Engineer: The binder covers a helix, a loop and a second helix on a BAG domain protein from Strongyloidea, a surface that mixes hydrophobic and charged side chains.

The target sequence is: MNFKDNDKILIMGKVSSSLKDDPGFSALVAYEKANLVGLQKQHEQIESDLSAMELNFLDVQKSLEMVKRMEKRLANFTETSMKHLEALDGLSIIGELTSEAQAVRNREKRKSLIDGINTLLNGNDKHVRRLEEYKKKLLGEIIE

The starting minibinder, 79 residues long, is: SSPAFEARVREGARGSGLTAEQVLIMFEPLMRFIAETDDPPDEIKDLIRQLVEFLQRKGVSPELIAEIERMLLDALAAR

Here is the predicted structure of the unmutated complex.
Amino acid sequence: MNFKDNDKILIMGKVSSSLKDDPGFSALVAYEKANLVGLQKQHEQIESDLSAMELNFLDVQKSLEMVKRMEKRLANFTETSMKHLEALDGLSIIGELTSEAQAVRNREKRKSLIDGINTLLNGNDKHVRRLEEYKKKLLGEIIE
Amino acid sequence: SSPAFEARVREGARGSGLTAEQVLIMFEPLMRFIAETDDPPDEIKDLIRQLVEFLQRKGVSPELIAEIERMLLDALAAR
Repeated sequence: MNFKDNDKILIMGKVSSSLKDDPGFSALVAYEKANLVGLQKQHEQIESDLSAMELNFLDVQKSLEMVKRMEKRLANFTETSMKHLEALDGLSIIGELTSEAQAVRNREKRKSLIDGINTLLNGNDKHVRRLEEYKKKLLGEIIE
Repeated sequence: SSPAFEARVREGARGSGLTAEQVLIMFEPLMRFIAETDDPPDEIKDLIRQLVEFLQRKGVSPELIAEIERMLLDALAAR
């Protein structure tokens, strides 16, 4: 039995407090871990890949192929994000045993996750416009 | 990417037309693309060749270019 290691885990524990063991709050934390951390990483990878494309190290034909692939990735990101918003809205986070104080915390947590997803959706819309401008540049190089 | 590789990128990009960040921004997404794509090996080799030629035109050191090419070809072989 390792008594010494438990103190570190308890100090770092985001859900170790007795007030944060609520089933609704735990469901939101589990949803975040299972679904939203990965969404954030996909957003960051898209940003990196767009930056690479804009350096123009590929010829025009290959660049247009990569644009088509990115268009699909951006559309899929929007679709997945919207499904997460639906799922969070439908998640049961307040039950008969949930105190008023805990209900407030649960609603605040859900709102925070929804706000985070909406921020990513806004960033993705900017990626869409950025990709459209890049595509116009590629096509303008052909026409001019 | 490792701190040692990032240091070699900074050295290999010194005096070139690219920053170390620009070299890494091109390298890392291509590594991921190679790992995830089903594209034929010859098409991936063409992408690698285009990156190598771009780095050469920008004046990146031949030693760094050879290292990057080797890493990308190894990733293709491991696919």

Analyst: Every structure here is a computed model, and the binding effects are predicted from those models, not measured.

Engineer: Each edit is to the binder, made on the current lead and compared with it. What happens to binding in the p.Arg32Asp variant?

Analyst: It is predicted to drop sharply. Arg32, on binder helix 2, forms a salt bridge with target Asp49 and rests against Gln45, though it lies near the target's positive Arg73. Aspartate loses the bridge and only grazes Gln45.

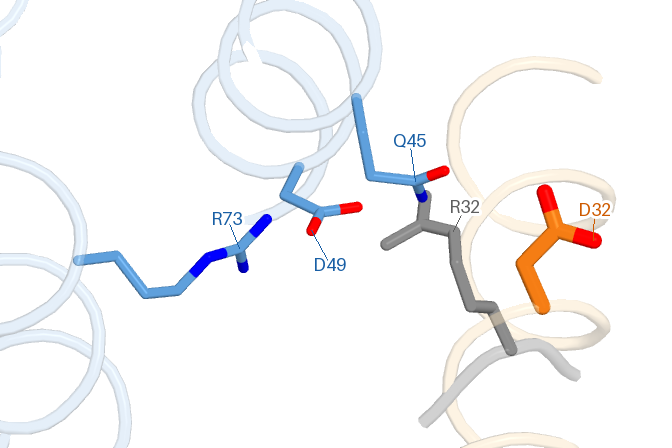
The p.Arg32Asp edit, with the old side chain gray, the new one orange, and target Gln45, Asp49 and Arg73 blue. In every panel, a dashed line is a polar contact in that particular model; the discussion ignores those that don't recur across predictions.

Engineer: What happens if we go with p.Met26Arg?

Analyst: Predicted binding gets far weaker. Met26, also on helix 2, lies against target Leu55 and Phe57. The variant has no reliable modelled placement, so it is only an inference that this hydrophobic patch disfavors a charge.

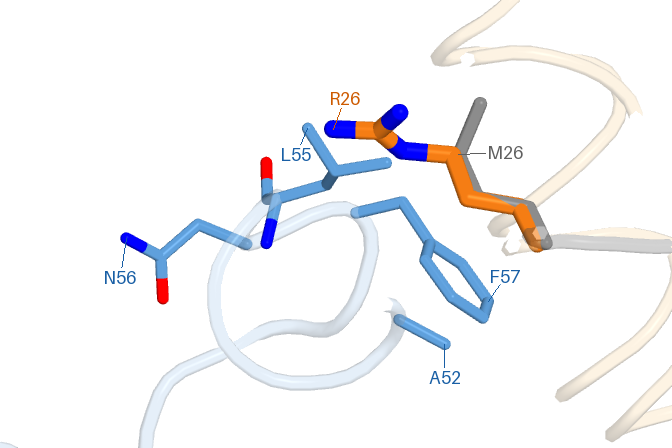
The p.Met26Arg variant laid onto the earlier design's pose, with target Ala52, Leu55, Asn56 and Phe57.

Engineer: Should p.Asp39Thr be considered a gain-of-binding variant?

Analyst: No, it is predicted to lose binding. Asp39, in a binder loop, makes a salt bridge with target Arg69. Threonine offers a hydrogen bond instead, probably a poorer substitute for paired charges.

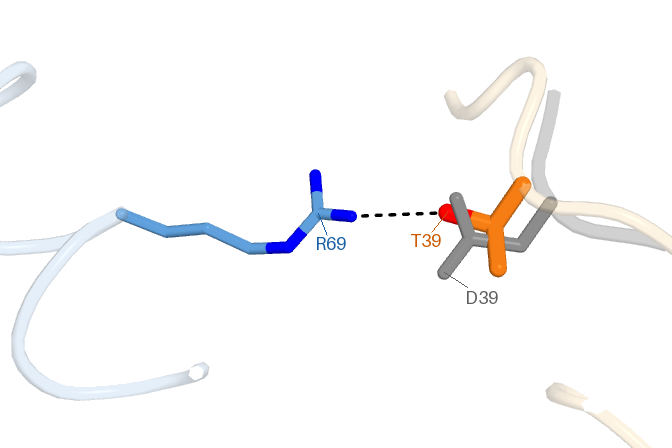
The p.Asp39Thr edit beside target Arg69.

Engineer: How does p.Met26Tyr fare against the current lead?

Analyst: Far worse, in the prediction. Tyrosine still meets target Leu55 and Phe57, but binder Gln22 loses its contact with Leu55, and binder Gln50 its packing against target Asp59. The bulky ring may unsettle the fit, despite a new salt bridge from binder Glu43 to target Lys62.

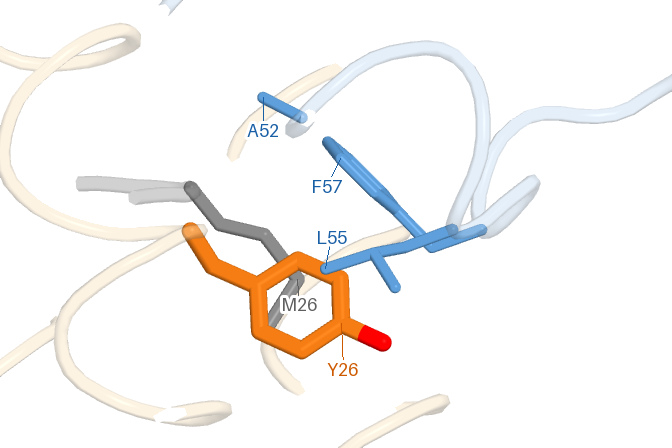
The p.Met26Tyr edit with target Ala52, Leu55 and Phe57.

Engineer: Would p.Arg32Tyr hurt the binder's grip?

Analyst: Yes, it is expected to weaken it greatly. Tyrosine gives up the bridge to target Asp49 and finds no stable contact in return.

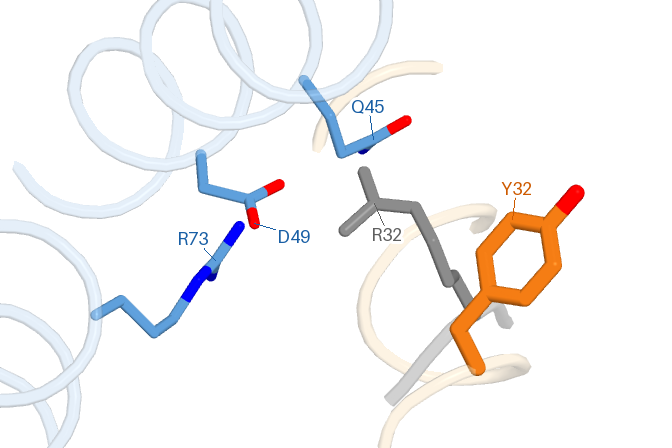
The p.Arg32Tyr edit with target Gln45, Asp49 and Arg73.

Engineer: What happens to binding with p.Arg32Lys?

Analyst: It falls steeply in the model. Lysine keeps the charge but makes no lasting contact with the target, suggesting that arginine's reach and forked guanidinium group matter.

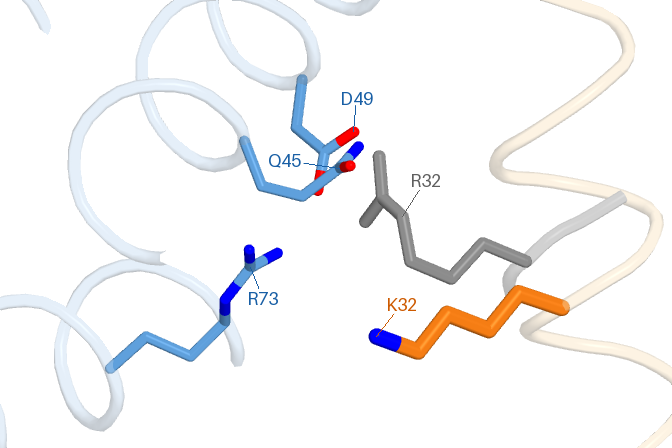
The p.Arg32Lys edit with target Gln45, Asp49 and Arg73.

Engineer: And if we go with p.Met26Leu?

Analyst: Predicted binding improves, and this becomes the current lead. Leucine keeps target Leu55 and Phe57 and adds Ala52. Binder Pro29 also gains target Ser48, and binder Arg32 hydrogen-bonds to the backbone of target Gln45. A compact, branched hydrophobic side chain seems to suit this patch.

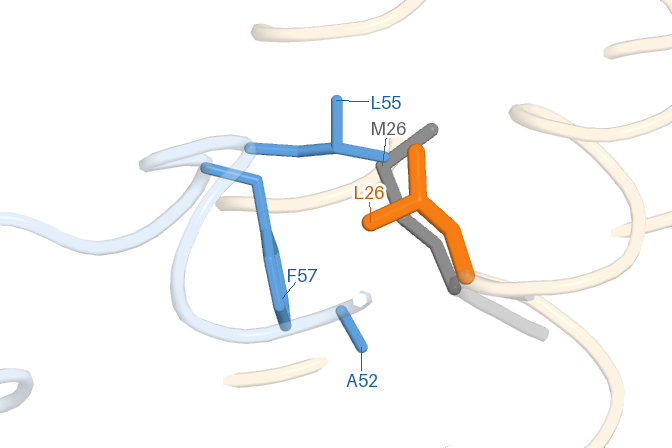
The p.Met26Leu edit with target Ala52, Leu55 and Phe57.

Engineer: Does p.Phe33His count as a gain of binding?

Analyst: No, it is predicted to be neutral. In the current lead, Phe33 on helix 2 only brushes target Met66 and Arg69. Histidine brushes just Arg69, so there seems little to lose.

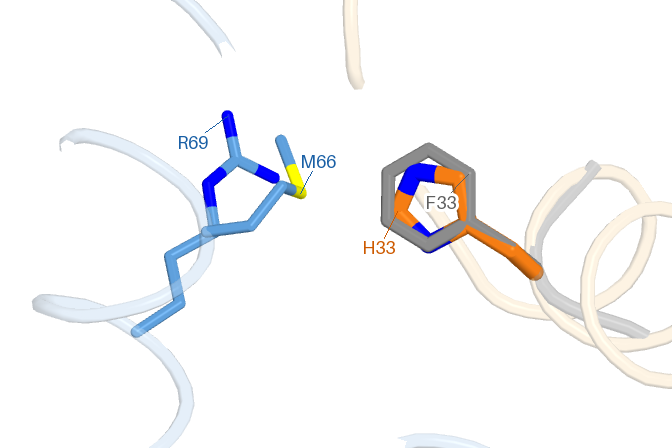
The p.Phe33His edit with target Met66 and Arg69.

Engineer: How does p.Gln22Glu fare?

Analyst: About equally, by prediction. Either side chain on helix 2 leans on target Leu55, as their similar shapes suggest. Binder Arg32 loses its backbone hydrogen bond at no evident cost.

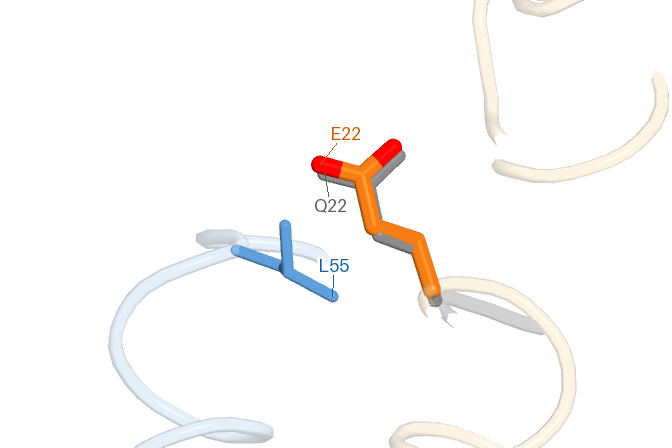
The p.Gln22Glu edit beside target Leu55.

Engineer: Would p.Pro29Phe hurt the grip?

Analyst: No, it is predicted to improve it, and it joins p.Met26Leu in the current lead. Proline on helix 2 touches only target Ser48, whereas phenylalanine spans target Asp49, Ala52, Met53, Phe57 and Met66. The ring probably fills a largely hydrophobic space. Binder Phe33 and Phe54 also gain packing against target Met66 and Leu55, respectively, although binder Arg32's backbone hydrogen bond goes.

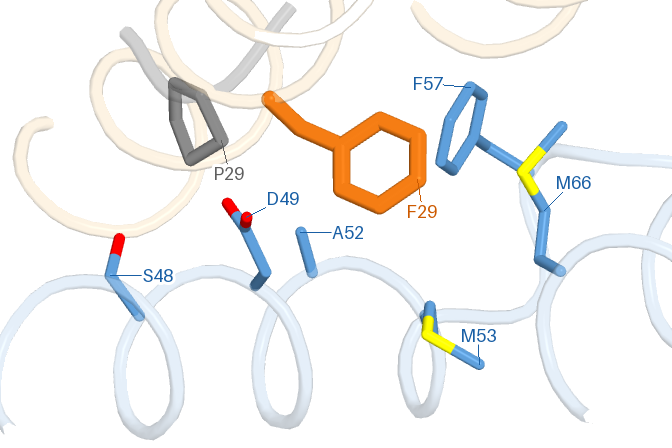
The p.Pro29Phe edit with target Ser48, Asp49, Ala52, Met53, Phe57 and Met66.

Engineer: What happens to binding in the p.Phe54Trp variant?

Analyst: It is expected to stay put. On binder helix 3, both rings cover target Leu55 and Phe57, so the extra bulk finds no new partner.

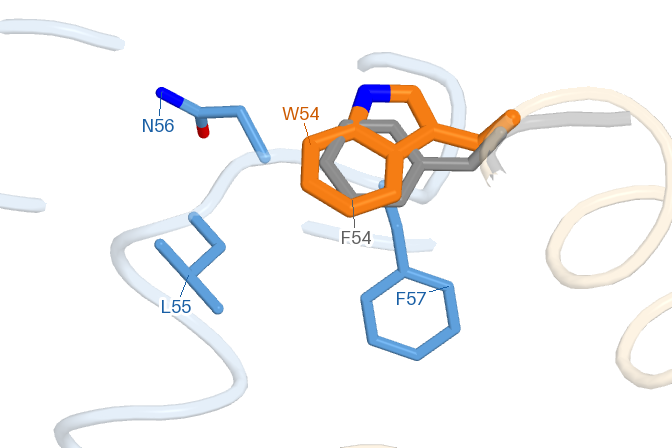
The p.Phe54Trp edit with target Leu55, Asn56 and Phe57.

Engineer: What if we go with p.Glu28Lys?

Analyst: Predicted binding is roughly unchanged. Glu28 on binder helix 2 merely skims target Ser48, and lysine has no consistent contact, which may be why reversing the charge matters little.

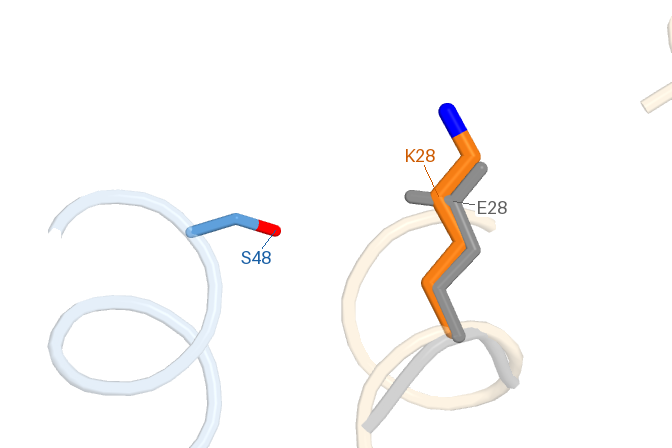
The p.Glu28Lys edit beside target Ser48.

Engineer: Is p.Ile25Lys a gain-of-binding variant?

Analyst: No, the computed effect is neutral. Isoleucine on helix 2 contacts target Ser51 and Ala52, while lysine contacts Ser48 and Ser51. Its long carbon stem may provide comparable packing.

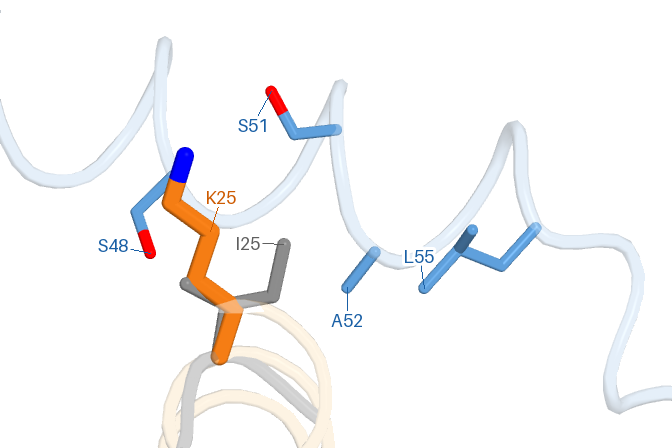
The p.Ile25Lys edit with target Ser48, Ser51, Ala52 and Leu55.

Engineer: How does p.Leu51Lys compare with the current lead?

Analyst: It is predicted to fare far worse. Both residues reach target Phe57 from helix 3, but lysine probably pays for burying a charge there. Binder Leu26 also loses target Ala52, and binder Asp39 ends up near the similarly negative target Glu65.

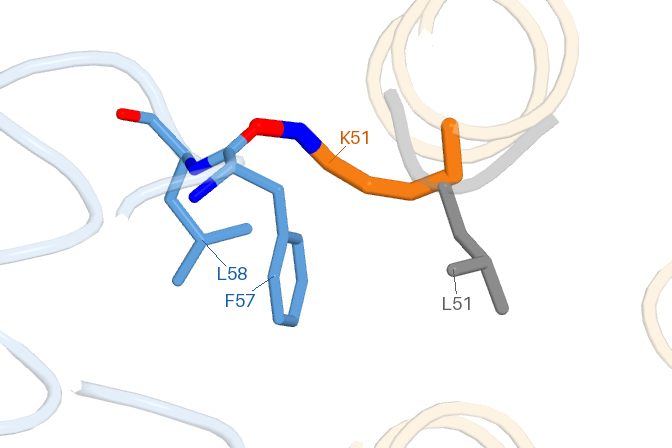
The p.Leu51Lys edit with target Phe57 and Leu58.

Engineer: Would p.Glu43Met loosen the binder's hold?

Analyst: No, modelled binding holds steady. Methionine on helix 3 replaces a salt bridge to target Lys62 with packing against it. Binder Asp46 takes over the bridge, perhaps compensating, while binder Leu47 loses target Met66.

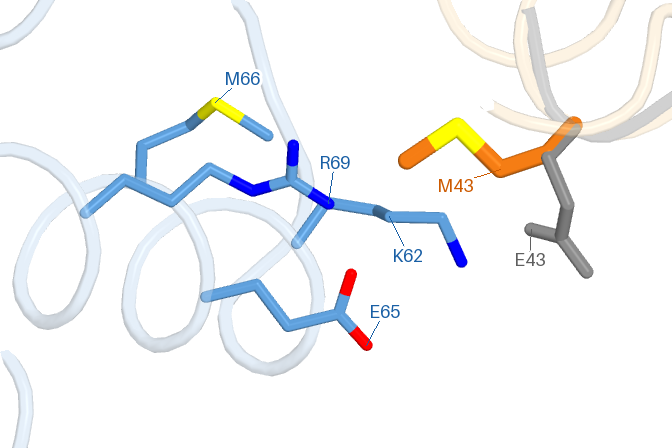
The p.Glu43Met edit with target Lys62, Glu65, Met66 and Arg69.

Engineer: What happens to binding with p.Phe33Glu?

Analyst: It is predicted to stay level. Phenylalanine now rests on target Met66 and Arg69, and glutamate keeps the first while forming a salt bridge with the second. Binder Leu30 gains target Phe57 as binder Leu47 loses Met66, so the changes may cancel.

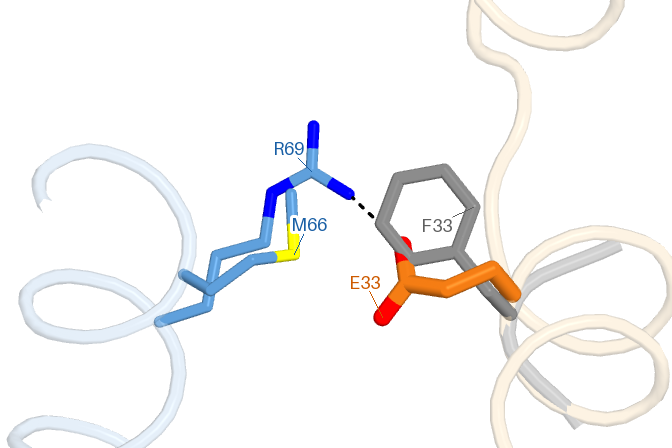
The p.Phe33Glu edit with target Met66 and Arg69.

Engineer: What if we choose p.Phe54Val?

Analyst: Little changes in predicted binding. Valine keeps target Phe57 but loses Leu55. Binder Ile25 picks up Leu55 and binder Leu30 reaches Phe57, possibly making up the difference.

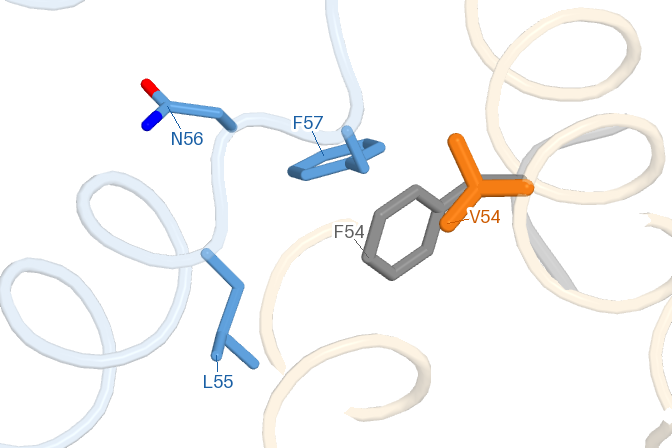
The p.Phe54Val edit with target Leu55, Asn56 and Phe57.

Engineer: Should p.Gln50Glu be considered a gain?

Analyst: No, it is neutral in the prediction. From helix 3, glutamate keeps the packing against target Leu58 and Asp59 and the hydrogen bond to Asp59's backbone. It loses the bond to that side chain and brings a like charge close, which may offset a new salt bridge with target Lys62.

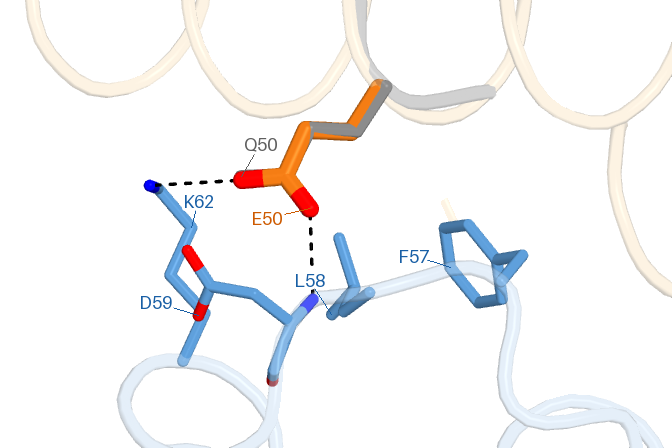
The p.Gln50Glu edit with target Phe57, Leu58, Asp59 and Lys62.

Engineer: Which design comes out best overall?

Analyst: It is p.Met26Leu + p.Pro29Phe, predicted to bind far better than the start, with a confidently modelled interface.

Its sequence is: SSPAFEARVREGARGSGLTAEQVLILFEFLMRFIAETDDPPDEIKDLIRQLVEFLQRKGVSPELIAEIERMLLDALAAR

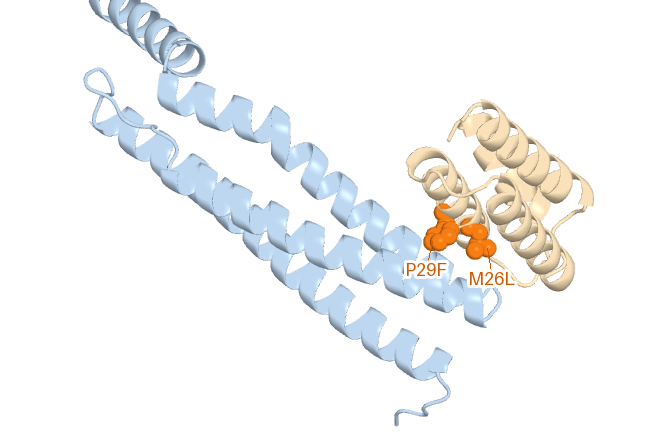
The whole final complex, target pale blue and binder pale orange, with the changed side chains, Leu26 and Phe29, as orange spheres.

Engineer: What does this target want from a binder?

Analyst: The predictions favor hydrophobic packing around target Ala52, Leu55, Phe57 and Met66, supplied by a compact leucine at binder position 26, phenylalanine at 29 and leucine at 51. Beside that patch, they favor two salt bridges: binder Arg32 to target Asp49, and binder Asp39 to target Arg69. Binder Leu47 and Gln50 extend the interface over target Leu58, though Leu47 is untested. Binder positions 22, 25, 28, 33, 43, 50 and 54 accept the replacements tried without a clear predicted gain.

In the binder, the predictions argue against a positive charge at 26 or 51, a bulky tyrosine at 26, giving up the negative charge at 39, and replacing Arg32, even with lysine.